Researcher: A loop tyrosine, paired with a proline, sits beside the strands of this site on a Sphingomonadaceae ChsH2 rubredoxin-like zinc ribbon domain-containing protein.

The target is: MSLPIQFCRSCGSAQYPSRDACRICLSDALEMRLTSVEGTVVSEAVVHRSLDPAMVAGGPLRLGAVASPLGIRILCLLAPDASTDMTVELARCPDRPGAIIARASQQA

The starting 90-residue minibinder is: MSPKEYIERLYNIAMRLLRRAPESASVQLILMILAGAEPSESTLRFYKDGAQLLIDAGLEDIGQEILDFVEEVEEEGVDLEEVKEYFENN

Modelled complex:
Amino acid sequence: MSLPIQFCRSCGSAQYPSRDACRICLSDALEMRLTSVEGTVVSEAVVHRSLDPAMVAGGPLRLGAVASPLGIRILCLLAPDASTDMTVELARCPDRPGAIIARASQQA
Amino acid sequence: MSPKEYIERLYNIAMRLLRRAPESASVQLILMILAGAEPSESTLRFYKDGAQLLIDAGLEDIGQEILDFVEEVEEEGVDLEEVKEYFENN
């Protein structure tokens, strides 16, 4: 599973969200790479309402912040098997364009 | 801070974001959670993470406003169970 993550070609740092210049070295040599992102869920929230009501039409959403070894944090939906302190893999959510979903890592 | 003030602060921040949201992948998610997330200590930590992403995305004033809100909740104390009850009834 892969996500488009911005990297600096000059210093190798990952950026999230994407930037016009690297957050570390200020180089503009930035590129998007399809990257397998794993991490740990460090916080979560349950959302019952949204300013866009279609987002919760199927019921409450579970959201999490995932800290990646890449040095970035990503906000995402949580699959039913993902919770705080667990190791997760991130993927594009097929039902919600632009959204990311975290699933518990099933493989050691 | 009262339960009504808690919810109204979040709603006002979320409305301002609705008009300014950039095309970044995470900002839509942040808009969803500001006014509608179940009140809890974990949600406050999640708001801090969301605020930092907004700051990094160039929405520094709104991101700092969220951080200030969380700090006020933590300093003044709010009964998160009362907020949750108010949230569920309103």
């Amino acid at each position: 599973m892969s996500l488009p993550i911005q990297f600096c070609r000059s210093c190798g740092s990952a950026q999230y969200p994407s930037r016009d210049a690297c957050r570390i070295c200020l180089s503009d040599a930035l590129e998007m790479r399809l990257t397998s992102v794993e991490g740990t869920v460090v916080s979560e929230a349950v959302v019952h309402r949204s300013l866009d009501p279609a987002m919760v039409a199927g019921g409450p959403l579970r959201l999490g912040a995932v800290a990646s070894p890449l040095g970035i944090r990503i906000l995402c939906l949580l699959a039913p098997d993902a919770s705080t302190d667990m190791t997760v893999e991130l993927a594009r959510c097929p039902d919600r364009p632009g959204a990311i979903i975290a699933r518990a890592s099933q493989q050691a | 801070m009262s339960p009504k003030e808690y919810i109204e602060r979040l709603y006002n921040i979320a409305m301002r974001l609705l008009r300014r949201a950039p095309e970044s992948a995470s900002v839509q998610l942040i808009l969803m959670i500001l006014a509608g997330a179940e009140p809890s200590e974990s949600t406050l930590r999640f708001y801090k993470d969301g605020a930092q992403l907004l700051i990094d995305a160039g929405l520094e004033d709104i991101g700092q406003e969220i951080l200030d809100f969380v700090e006020e909740v933590e300093e003044e104390g709010v009964d998160l169970e009362e907020v949750k009850e108010y949230f569920e009834n309103n």

Modeller: Every structure here, and every judgment of stronger, weaker or unchanged binding, is computed rather than measured. Each trial changes the binder and is compared with the current lead, initially the starting design.

Researcher: Tyr11, in binder helix 1, rests against target Leu51. What is the verdict on Y11W: tighter, looser or the same?

Modeller: Predicted to be about the same, so it is not kept. Tryptophan also meets Leu51, suggesting either ring can cover it.

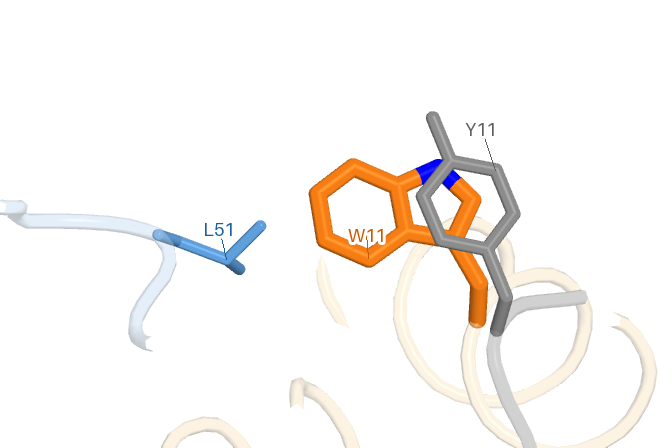
Y11W beside target Leu51, with the old side chain gray, the new one orange and target residues blue. Each close-up shows one of several predicted models, with close polar atoms joined by dashes; the description keeps to bonds found in a majority of the models.

Researcher: Leu29 in helix 2 grazes target Leu63, Leu75 and Cys76, while Phe46 in helix 3 covers target strand residues 43–45, 63–65 and Leu75. Is binding better with L29W/F46S?

Modeller: No, it is predicted to be far worse. No reliable bound arrangement emerges. Losing the phenyl ring or crowding in tryptophan could each be responsible.

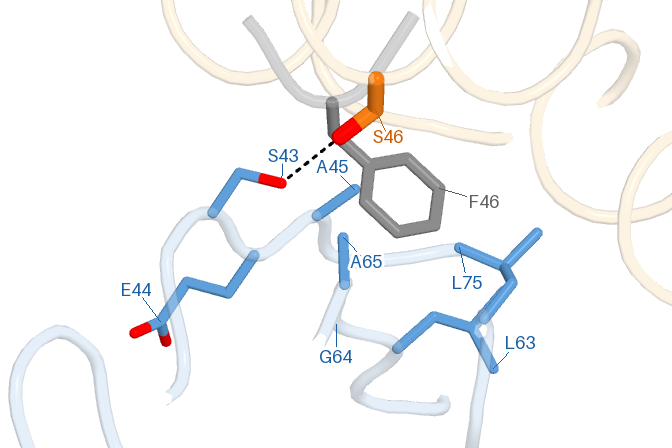
F46S with target Ala45, Leu63, Gly64 and Leu75.

Researcher: Leu53 in helix 3 contacts target Tyr16, Pro17 and Leu75, and Glu88 in helix 5 hardly reaches target Arg49. Could L53Y/E88F weaken the interaction?

Modeller: Unlikely; it is predicted to strengthen it greatly, and becomes the current lead. Tyr53 keeps the same partners, while Phe88 lies against target His48. Both rings may bury more surface, but this trial cannot divide the credit.

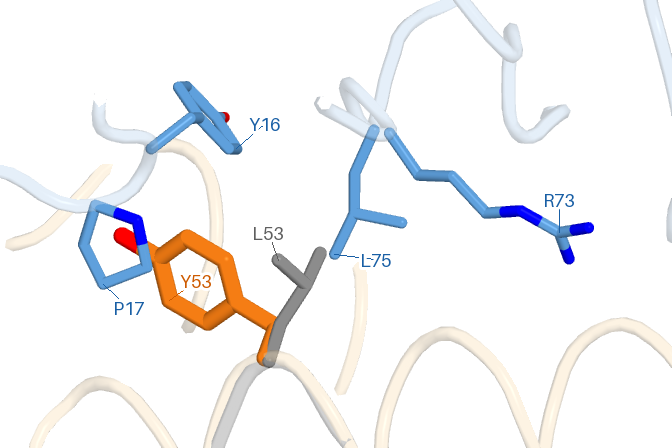
L53Y among target Tyr16, Pro17, Arg73 and Leu75.

Researcher: Binder loop residue Gly36 forms backbone hydrogen bonds with target His48 and Arg49. What is the verdict on G36Y/Y53G, which also removes the ring beside target Tyr16?

Modeller: Far looser, by prediction. Tyr36 contacts target residues 49–51 but loses the Arg49 bond, and Gly53 only skims target Pro17. Either loss could matter.

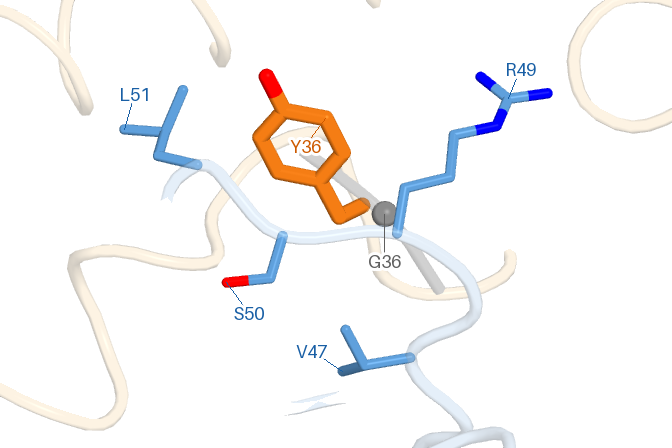
G36Y near target Val47, Arg49, Ser50 and Leu51.

Researcher: Ser42 in helix 3 hydrogen-bonds to the backbone of target Glu44, and Phe87 in helix 5 leans on target His48 and Arg49. Does S42T/F87R bind better?

Modeller: No, the prediction is far worse. Thr42 keeps its bond, but Arg87 brings positive charge near target Arg49, and binder Phe88 leaves target His48. Repulsion plausibly contributes.

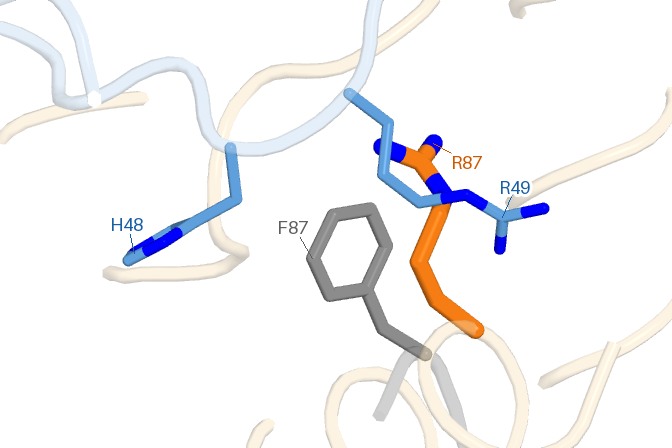
F87R beside target His48 and Arg49.

Researcher: Ile33 in helix 2 presses against target Leu63. Could I33A weaken binding?

Modeller: Unlikely; modelled binding is much stronger, making this the current lead. Ala33 only brushes target Ala45, Val47 and Leu63, but binder Leu29 gains contact with target Leu77, and binder Glu38 with target Val46. Although some helix 3 contacts go, the smaller side chain may let its neighbours settle closer.

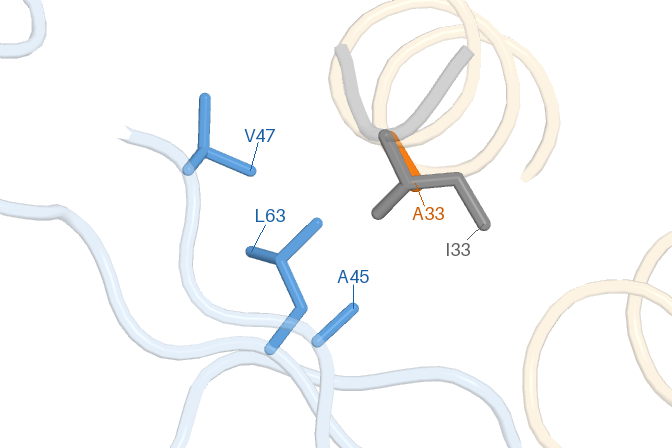
I33A facing target Ala45, Val47 and Leu63.

Researcher: Thr43 in helix 3 pairs its backbone with that of target Glu44. Is T43S tighter, looser or the same?

Modeller: About the same in the prediction, so the current lead stays. The backbone bond persists, and threonine's methyl group appears dispensable.

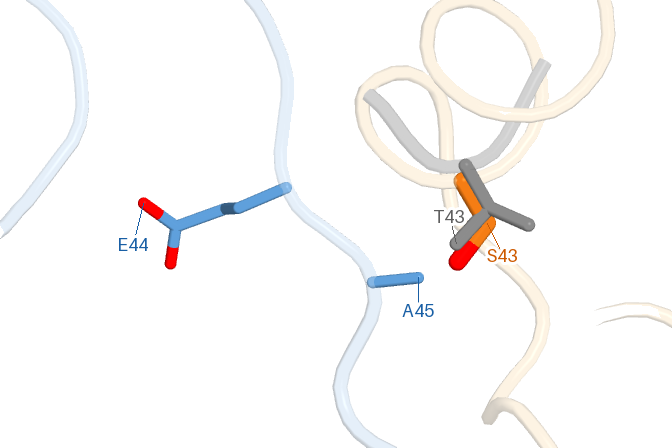
T43S beside target Glu44 and Ala45.

Researcher: Binder Leu29 now nestles against target Leu63 and residues 75–77, while Ala37 in the binder loop grazes target residues 45–47. Does L29F/A37K improve binding?

Modeller: No, it is computed to be far worse. Phe29 adds target Ala99 and Lys37 hardly touches anything, while the loop loses backbone bonds to target Val46 and Arg49. Extra bulk at either position may displace it.

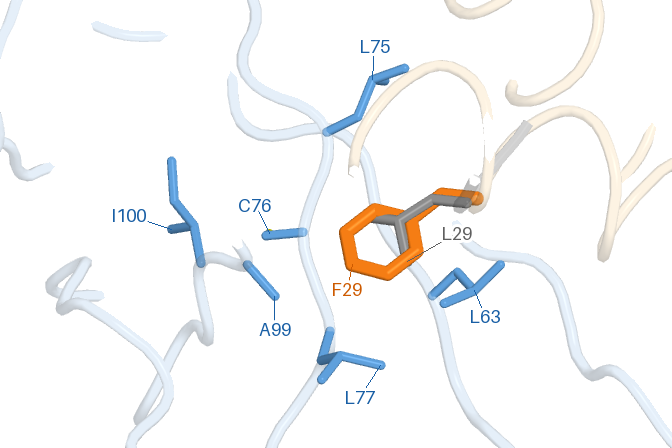
L29F among target Leu63, Leu75, Cys76, Leu77 and Ala99.

Researcher: Binder Phe46 currently covers target Ala45, Leu63, Gly64 and Leu75. Could F46E weaken the interaction?

Modeller: Yes, severe weakening is predicted, with no dependable placement of the binder. Burying a carboxylate on this nonpolar patch in place of a ring is probably costly.

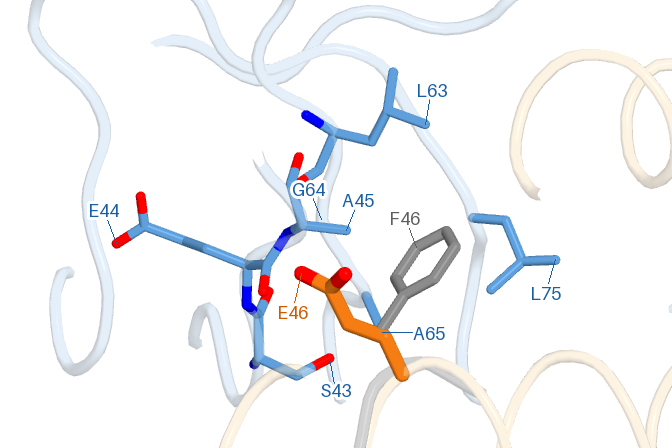
F46E laid onto the earlier design's pose, with target Ala45, Leu63, Gly64 and Leu75.

Researcher: Ile30 in helix 2 touches target Leu75, and Asp56 in helix 3 touches target Pro17. Your verdict on I30V/D56E?

Modeller: Predicted binding is about the same, and neither change is kept. Val30 retains little contact, while Glu56 forms a salt bridge with target Arg19. The effects may be small or may cancel.

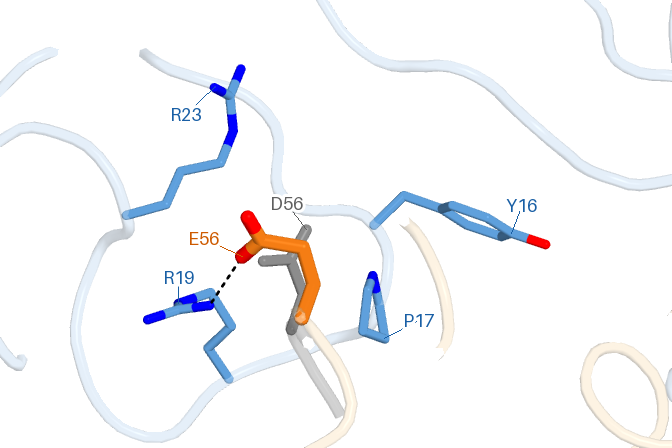
D56E near target Tyr16, Pro17, Arg19 and Arg23.

Researcher: Binder loop residue Glu38 contacts and hydrogen-bonds to target Val46 and His48. Is binding better with E38H/F46L, which also replaces the ring over target Leu63 and Leu75?

Modeller: No, far worse is expected. His38 keeps the backbone bond to target Val46 but loses the His48 bond, and Leu46 misses both target leucines. Reduced nonpolar coverage is a plausible cause, though neither change is isolated.

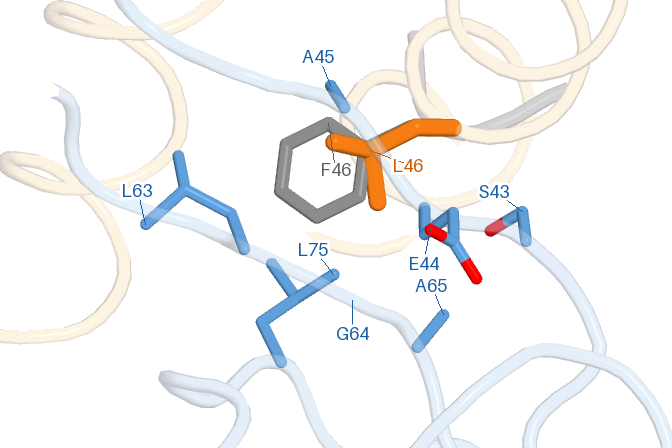
F46L with target Ala45, Leu63, Gly64, Ala65 and Leu75.

Researcher: Binder Ser42 bonds to target Glu44, and binder Asp56 sits against target Pro17. Could S42N/D56N loosen the complex?

Modeller: Unlikely; it is predicted to stay similar, leaving the current lead in place. Asn42 adds a hydrogen bond to target Thr84, and Asn56 trades Pro17 for a backbone bond with target Arg19. Such bonds may merely replace bonds to water.

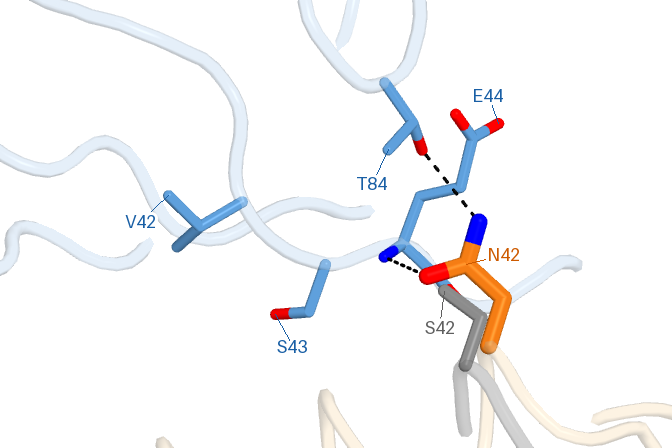
S42N with target Val42, Ser43, Glu44 and Thr84.

Researcher: Binder Tyr53 spans target Tyr16, Pro17 and Leu75. Is Y53V tighter, looser or the same?

Modeller: Looser, as modelled. Valine retains Pro17 and Leu75 but loses Tyr16, suggesting that the ring's reach is useful here.

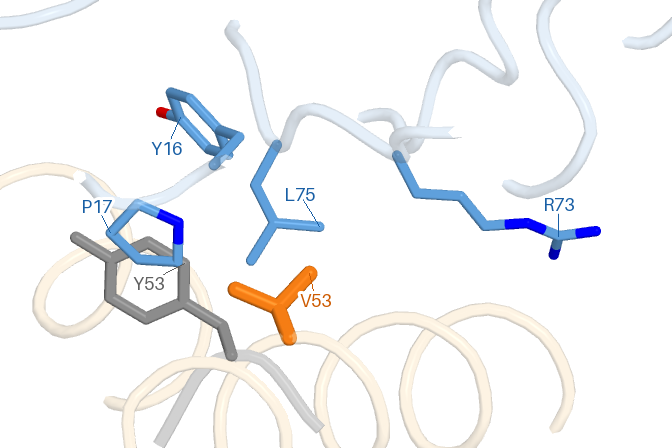
Y53V among target Tyr16, Pro17, Arg73 and Leu75.

Researcher: Binder Phe87 and Phe88 both touch target His48, and Phe87 also meets target Arg49. Does F87L/F88L bind better?

Modeller: No, predicted binding is worse. Neither leucine holds a consistent contact, and binder Gly36 loses its bond to target Arg49. Flat rings may suit the flat histidine and arginine groups better.

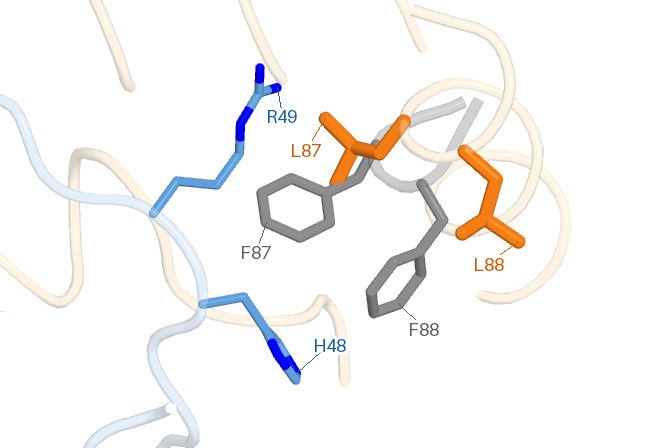
F87L/F88L beside target His48 and Arg49.

Researcher: Ser26 in helix 2 hydrogen-bonds to target Tyr16, and Arg45 in helix 3 to the backbone of target Val42. Could S26D/R45M weaken binding?

Modeller: Unlikely; it is expected to stay similar, and is not adopted. Asp26 keeps the Tyr16 bond and adds contact there. Met45 loses the Val42 bond, which seems minor or compensated.

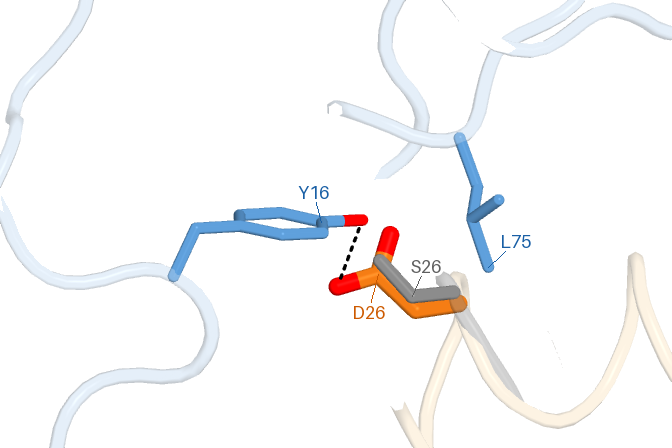
S26D near target Tyr16 and Leu75.

Researcher: Binder Ile30 meets target Leu75, and Ala57 in helix 3 just brushes target Pro17. What is the verdict on I30F/A57S?

Modeller: Looser, in the prediction. Ser57 remains marginal, Phe30 scarcely reaches Leu75, and binder Leu29 loses that partner. The larger ring may fit poorly, although serine could also destabilize its helix.

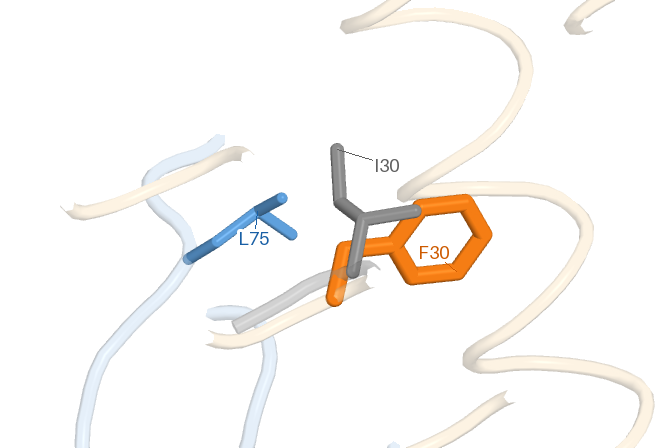
I30F beside target Leu75.

Researcher: Binder Glu38 engages target Val46 and His48, while binder Phe87 lies against target His48 and Arg49. Is binding better with E38K/F87V?

Modeller: No, it is modelled as far worse. Lys38 keeps its backbone bond but loses the His48 hydrogen bond, Val87 only grazes Arg49, and binder Phe88 loses its contact. Both changes may erode the hold on this target loop.

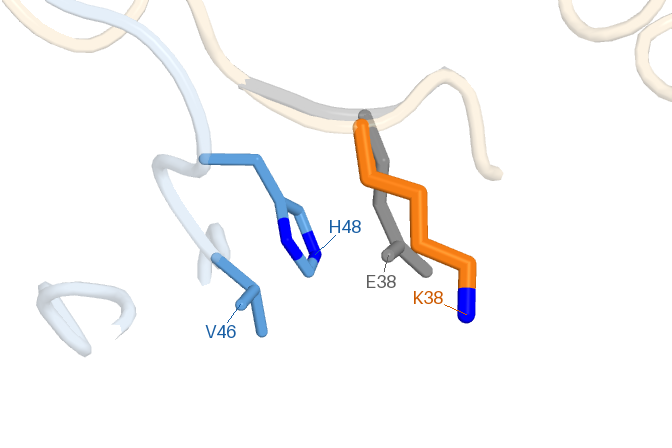
E38K beside target Val46 and His48.

Researcher: Which design is best overall?

Modeller: The one carrying I33A/L53Y/E88F, predicted to bind far better than the start, with a confidently modelled interface. Its sequence is: MSPKEYIERLYNIAMRLLRRAPESASVQLILMALAGAEPSESTLRFYKDGAQYLIDAGLEDIGQEILDFVEEVEEEGVDLEEVKEYFFNN

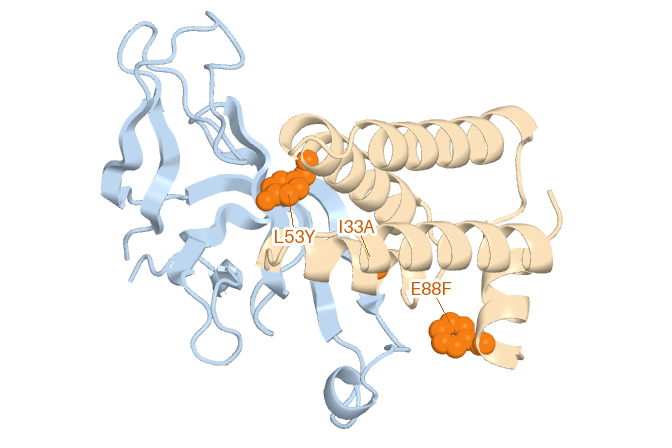
The whole final complex, with the target pale blue, the binder pale orange and side chains that differ from the start as orange spheres.

Researcher: What does this target want from a binder?

Modeller: The predictions favor aromatic rings in three places: binder Phe46 on the nonpolar strand surface, Tyr53 against target Tyr16 and Pro17, and Phe87 with Phe88 at the target's His48–Arg49 loop. They favor a small alanine at binder position 33, aliphatic side chains at 29 and 30, and a loop whose Gly36 and Glu38 pair with the target backbone. Binder positions 11, 26, 42, 43, 45 and 56 appear tolerant of the replacements tried.

They argue against negative charge at binder position 46 and a short side chain at 53. Less directly, since the evidence comes from paired changes, they also disfavor losing the rings at 87 and 88, placing positive charge near target Arg49, and adding bulk at binder positions 29, 30, 36 or 37.